The target is a Sema domain-containing protein from the tubeworm Ridgeia piscesae, possibly just one domain of it. The site spans short helical stretches and nearby loops, mixing hydrophobic side chains with basic ones.

Target sequence: MTLDETSSVIYVGARGHVYRLHADNITQYEKSPVLESAPGSVAICTPRREFVEEFHCRNHIRYIFEVSDVIEVCGTGAYKPRTFQLNKTDLSIIKSGGRTSGHVKCPYGPDHNSTAIFIETGNPSNASAIYSATFEDIPASEPVIYRPSVGDSPYLRSVKNDRYVFMSMSQLRL

Starting binder, a 79-residue minibinder: GNNGHNLTLKIKPEKPPSERVKETVKLLVNDLLDLDYIDDEAVYSTMKDIARLYFEEGISMEMEMDVDGKVYRMTLKVN

Here is the predicted structure of the unmutated complex.
């Protein structure tokens, strides 16, 4: 399927930014403000990624969807995934309710496999939702499928091996 | 910024960690408080990061985090 409407826009996720291109003139574009990784994430990422630290400790954008009145974005966030909501008008960051954890929504690292899909119909409460398939851990060894809560329906999350009460370091994968 | 969340963190380490770990823990807690919405995944991810900092210094610890009245616990043993 090609572009559906004239004047269509194309969203491009780059390191730390979202660009909006116009299909009828790709030299005309808008650029989001920098989509920052959290300071704590940067502080722990840089020492641990000695040989590739600059590249892997950036915020690699992994999905972009137009969802109702906002643009929903998720990025790796220096190995702590983070979501953003952008204003459709000017790509400014929506501060109220706009930043949430990206854990289980998009991957920790730029080299991790991930998929996300925006489903507008067939969900509970006739709501739209972003379904994600990614990894819930830094080594990318524990796959997870996730849908956020919609209406009165709780979130869906594939079962994991849950050791949240006790961990031994033989079980922490760095 | 804090977006209206209440958070307490209690750590019982077997010995005190370095100042770098203490400062980094403060940053991680502030990052969690900066979110507009804190779900279980955000809390658990933050607690794993904290545990890893203690692991890297060889320090066993127990921790408890209370986020808006919900209590999360984690134990780290280093051998």
């Amino acid at each position: 399927m090609t572009l559906d409407e004239t004047s269509s826009v194309i969203y491009v996720g780059a390191r730390g930014h979202v660009y909006r291109l116009h299909a009828d003139n790709i030299t005309q574009y808008e650029k989001s403000p920098v989509l920052e990784s959290a300071p704590g994430s940067v502080a722990i990422c840089t020492p641990r990624r000695e040989f590739v630290e600059e590249f892997h400790c950036r915020n690699h954008i992994r999905y972009i969807f137009e969802v109702s009145d906002v643009i929903e974005v998720c990025g790796t966030g220096a190995y702590k995934p983070r979501t953003f909501q952008l204003n459709k008008t000017d790509l400014s960051i929506i501060k109220s309710g706009g930043r949430t954890s990206g854990h289980v929504k998009c991957p920790y690292g730029p080299d991790h496999n991930s998929t996300a899909i925006f489903i507008e119909t067939g969900n509970p409460s006739n709501a739209s939702a972003i379904y994600s398939a990614t990894f819930e851990d830094i080594p990318a060894s524990e796959p997870v499928i996730y849908r956020p809560s919609v209406g009165d329906s709780p979130y869906l999350r594939s079962v994991k091996n849950d050791r949240y009460v006790f961990m031994s370091m033989s079980q922490l994968r760095l | 910024g804090n977006n209206g969340h209440n958070l307490t963190l209690k750590i019982k380490p077997e010995k005190p960690p370095s100042e770098r770990v203490k400062e980094t823990v403060k940053l991680l807690v502030n990052d969690l408080l900066d979110l507009d919405y804190i779900d279980d995944e955000a809390v658990y991810s933050t607690m794993k990061d904290i545990a890893r900092l203690y692991f890297e210094e060889g320090i066993s610890m127990e921790m408890e985090m209370d986020v808006d009245g919900k209590v999360y616990r984690m134990t780290l043993k280093v051998n």

The binder meets the site mainly through two helices and the loop between them. All structures here are predicted, and every verdict on binding is computed from them rather than measured.

The first trial makes the binder swaps D36S and T75S. Loop residue D36 hydrogen-bonds to the target backbone from G97 to R99, while T75, on a strand, only grazes V165 and M167. Predicted affinity rises, and both swaps are kept. The binder shifts: S36 holds the backbone of R99, S75 makes no lasting contact, and binder L27 reaches target P39. A small polar residue may suit this loop, but neither swap is tested alone.

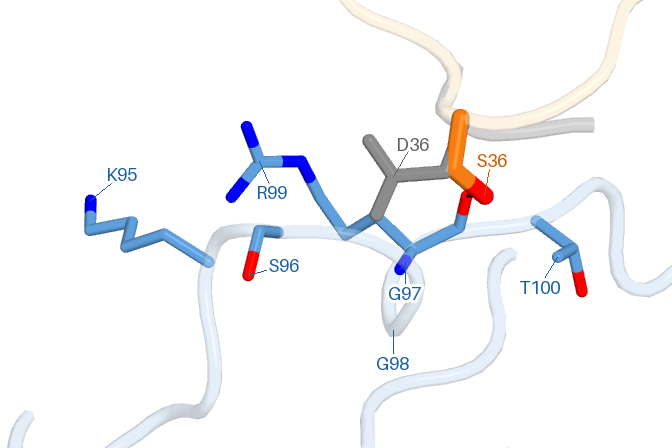
D36S beside target G97, G98 and R99, with the old side chain gray, the new one orange and target residues blue. The close-ups each come from a single predicted structure, whose polar contacts are dashed; a bond that most other predictions lack is treated as absent in the text.

Next come L35M and Y37R, in the same loop. L35 rests on target T100, and Y37 brushes R99. According to the prediction, the pair makes the binder no better or worse at holding the target, so it is dropped. M35 adds S101 as the pose moves, while R37 stays peripheral, and apparently neither adds much.

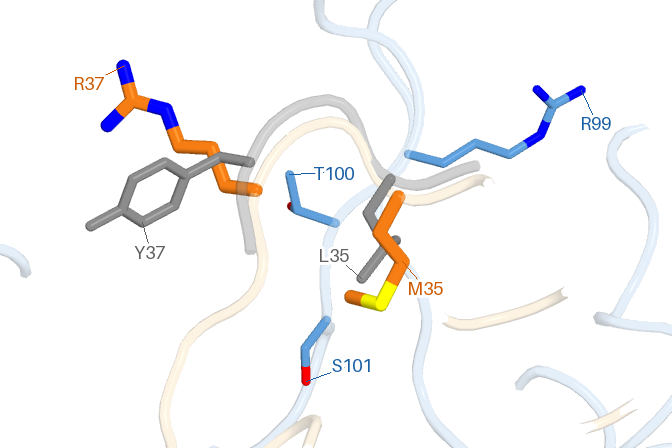
L35M and Y37R with target R99, T100 and S101.

The third trial combines L28E and F55L. L28, in the first helix, lies against target G40 and I44, and F55, in the second, against L172. This variant is predicted to bind far more weakly than the best design so far. It has no reliable pose. A charge against I44 could be costly, as could a smaller side chain against L172.

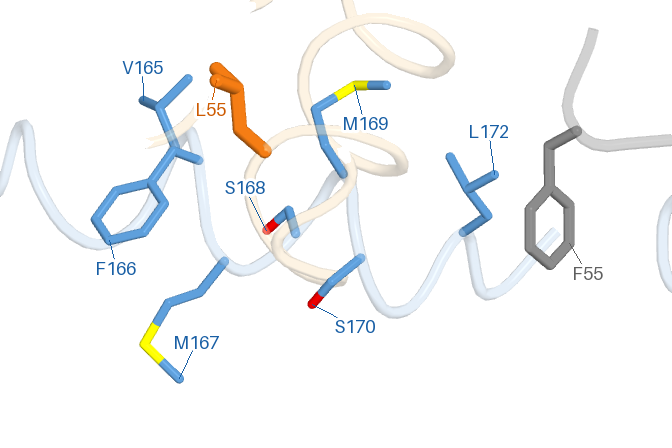
F55L near target M167, M169 and L172, with the variant laid onto the earlier pose.

D34M and R52K follow. D34 ends the first helix and forms salt bridges with target R82 and R99, while R52, in the second helix, touches L172. Modelled affinity falls, and the swaps are discarded. M34 finds no stable partner, and K52 reaches Q171 and L174 but sits near the like charge of target R48. Either that repulsion or the loss of a polar group at 34 may be responsible.

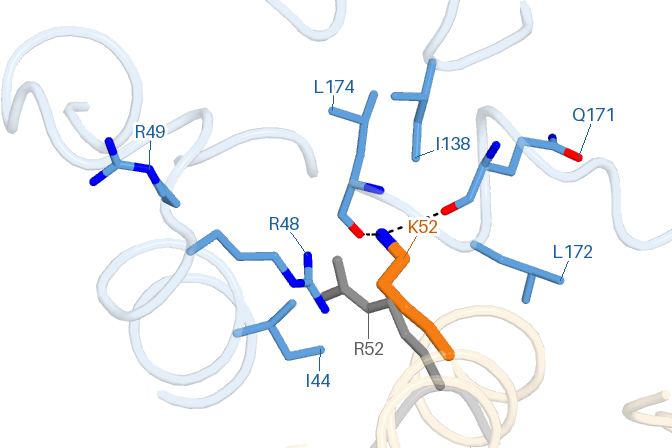
R52K among target R48, Q171, L172 and L174.

The fifth trial pairs S36D with E41D. S36 binds the target backbone at R99, and E41, in the second helix, hydrogen-bonds to H103. The prediction has the binder holding the target about as well as before, so neither is adopted. D36 regains hydrogen bonds to G97 and G98, and D41 forms salt bridges with R157 and R163, but binder L27 leaves P39. These changes may cancel out.

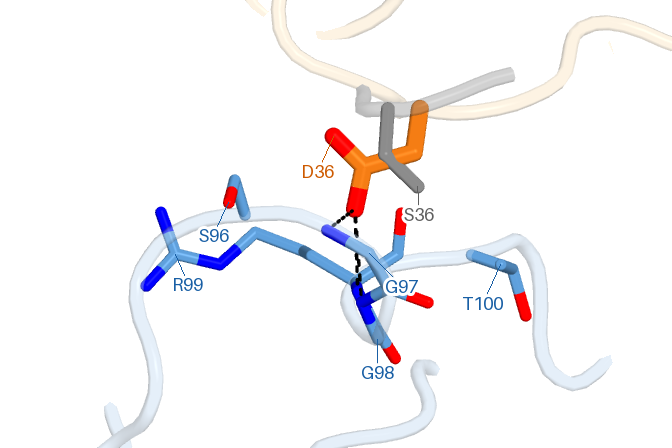
S36D alongside the target loop from S96 to T100.

L28D and F55V revisit the side chains facing target G40, I44 and L172. The variant is expected to bind far more weakly than the best design so far, and cannot be placed with confidence. As in the third trial, an acid at 28 accompanies a smaller residue at 55. Lost hydrophobic packing is a plausible cause, though the two positions cannot be separated.

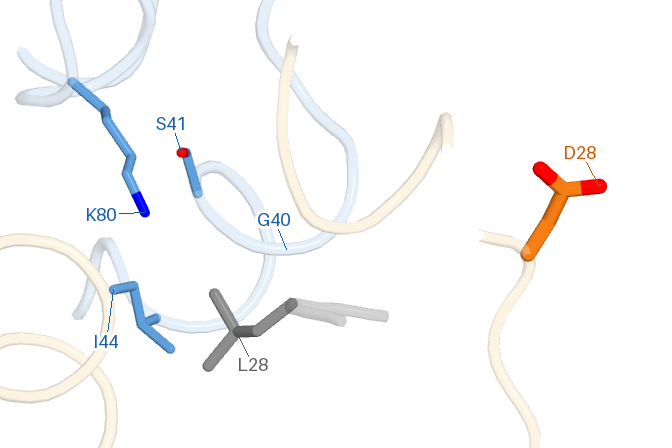
L28D near target G40, I44 and K80, with the variant overlaid on the earlier pose.

The seventh trial makes D31A and K48D. Binder D31, in the first helix, touches target A38 and hydrogen-bonds to the backbone of G40; binder K48, in the second, leans on M169. Computed affinity drops sharply, and no dependable complex emerges. Alanine cannot make the side-chain hydrogen bond, and aspartate lacks lysine's long aliphatic stem, so either could explain it.

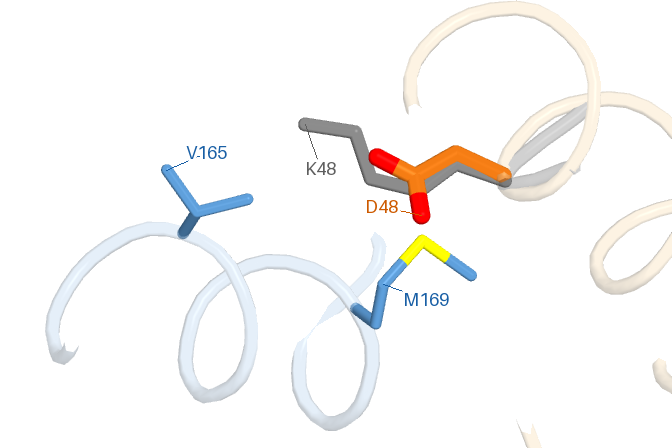
K48D near target V165 and M169, with the variant placed on the earlier pose.

R20H and D31E both lie in the first helix, where R20 just skims target A43 and D31 binds the backbone of G40. By the prediction, they make the binder much worse at holding the target. The pose is again uncertain. Since glutamate keeps the charge, aspartate's exact reach may matter at the start of the target helix, although R20H could contribute.

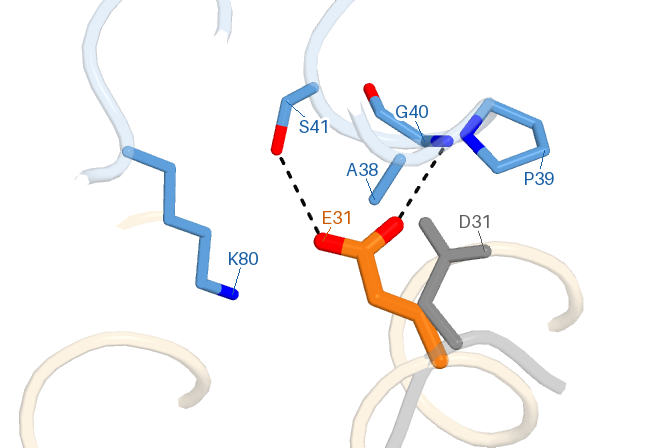
D31E beside target A38, P39, G40 and S41.

The ninth trial changes the second helix with E41N and E56W. E41 hydrogen-bonds to target H103, and E56 makes only glancing contact with R48. This variant is predicted to bind more strongly than the best design so far, and takes its place. In a shifted pose, N41 still touches H103, while W56 lies against target I44, R48, R49 and L174 and hydrogen-bonds to the backbone of R173. The broad indole ring, well suited to hydrophobic surfaces and arginine side chains, is the likelier contributor.

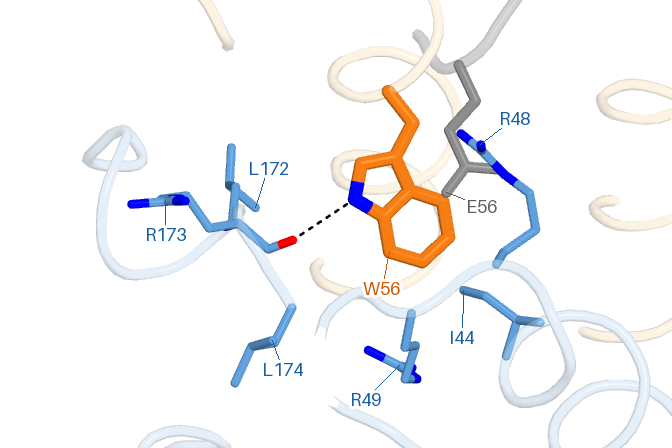
E56W among target I44, R48, R49, R173 and L174.

D34N and N41E come next. D34 pairs with target R82 and R99, and N41 rests against H103. Predicted affinity rises, and both swaps carry forward, restoring the original E41. N34 gives up the salt bridges but hydrogen-bonds to R99 through its own backbone, and E41 stays on H103. Elsewhere, binder N3 reaches R99 and T24 settles onto A43 and I44. The gain may come from this wider adjustment, and the charge at 34 appears dispensable.

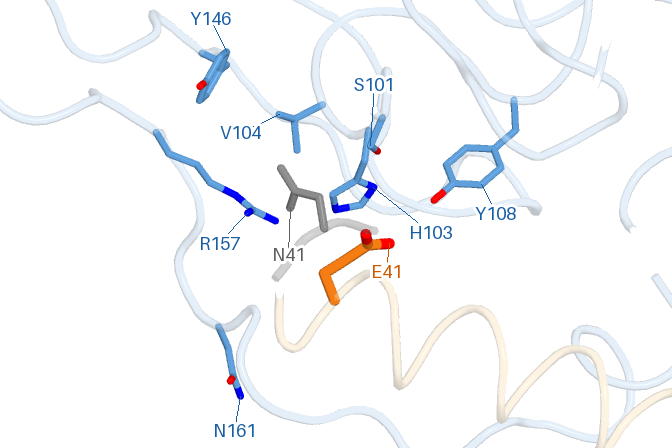
N41E near target H103, V104 and R157.

The eleventh trial introduces K10I and T24L. K10, on a strand, has no regular contact with the target, while T24, in the first helix, touches A43 and I44. The modelled hold on the target is essentially unchanged, and the pair is set aside. I10 stays out of the interface and L24 keeps the same partners. Added packing elsewhere may offset lost polar contacts with target R99 and R49.

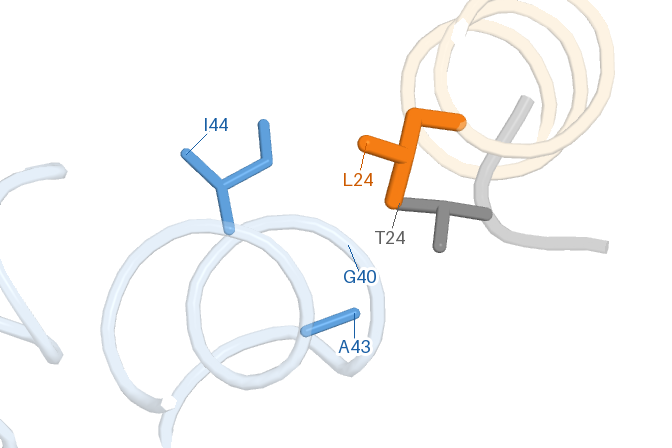
T24L against target G40, A43 and I44.

R20Y and L53F place an aromatic ring on each helix. R20 has no persistent partner by now, and L53 sits against target I44. The variant is expected to bind far more weakly than the best design so far. Y20 hydrogen-bonds with target P47 and R48, and F53 touches I44 and R48, but the binder moves, breaking its N3 contact with R99, T24 with A43 and L28 with G40. The rings may displace it from a better fit.

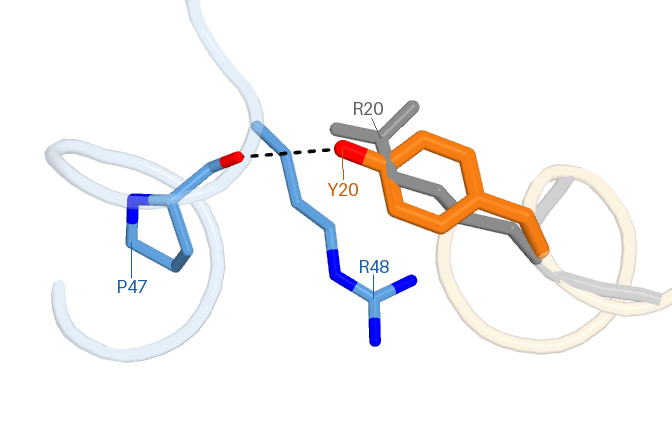
R20Y beside target P47 and R48, with the old binder laid onto the new pose.

The thirteenth trial makes S36D and W56E. S36 holds the target backbone at R99, while W56 covers target I44, R48 and R49 and bonds to the backbone of L172. Computed affinity falls steeply. D36 moves to G98, and E56 has only a salt bridge with target R48. Because S36D was tolerated alongside E41D, losing the tryptophan is the more probable cause.

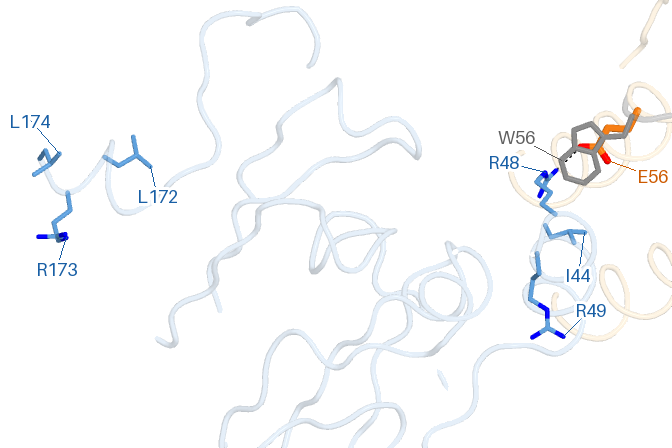
W56E among target I44, R48, R49 and L172.

K48I and L53Y alter the second helix, where binder K48 now touches target M167 and L53 touches I44. The prediction makes this binder much worse at holding the target, and offers no trustworthy pose. Both aromatic swaps at 53 accompany large losses, suggesting limited room beside I44, but each comes with another swap, and branched isoleucine may replace lysine poorly.

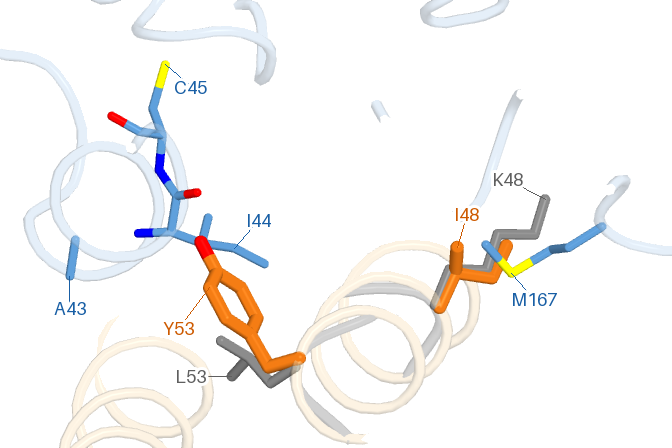
L53Y and K48I near target I44 and M167, with the variant superimposed on the earlier pose.

The fifteenth trial combines D49N and E57L, also in the second helix. Binder D49 touches target I44 and forms salt bridges with R49 and K80, whereas E57 has no consistent contact. This variant is predicted to bind far more weakly than the best design so far. Its placement is unresolved. Asparagine keeps the shape but removes the charge, so lost salt bridges are the likely reason, though E57L is not ruled out.

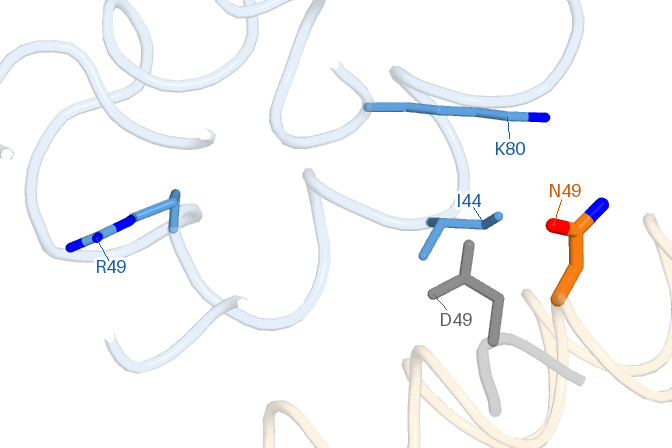
D49N with target I44, R49 and K80.

The best design overall comes from the tenth trial and carries D34N, D36S, E56W and T75S. Its modelled interface is confident, and it is predicted to bind far better than the start.

Final sequence: GNNGHNLTLKIKPEKPPSERVKETVKLLVNDLLNLSYIDDEAVYSTMKDIARLYFWEGISMEMEMDVDGKVYRMSLKVN

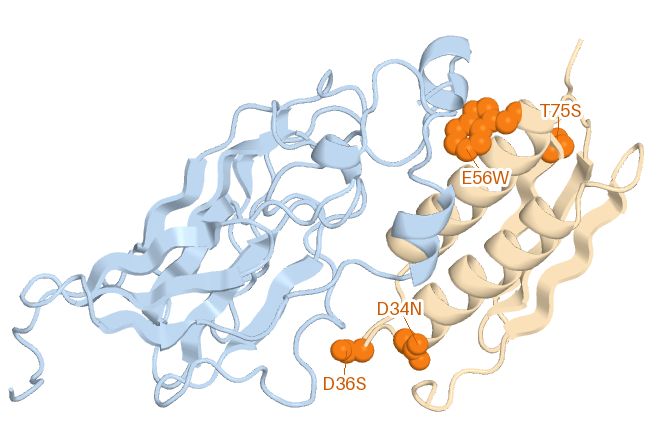
The whole final complex, with the target pale blue, the binder pale orange and side chains that differ from the start as orange spheres.

The predictions favor a binder that surrounds target G40 and I44 with L28, L53 and W56, and sets F55 against M169 and L172. Around that core, they favor short acids at binder 31, for the backbone of G40 and S41, and at 49, for target R49 and K80. The long K48 and R52 suit the surface around M167, and small polar residues at 34 and 36 suit the R99 loop. Binder positions 24, 35, 37 and 41 look more forgiving.

Since every trial changes two residues, the cautions are inferences. The predictions argue against acids at 28, 48 or 56, smaller side chains at 55, aromatic rings at 53, a change of length at 31, and removing the charge at 49.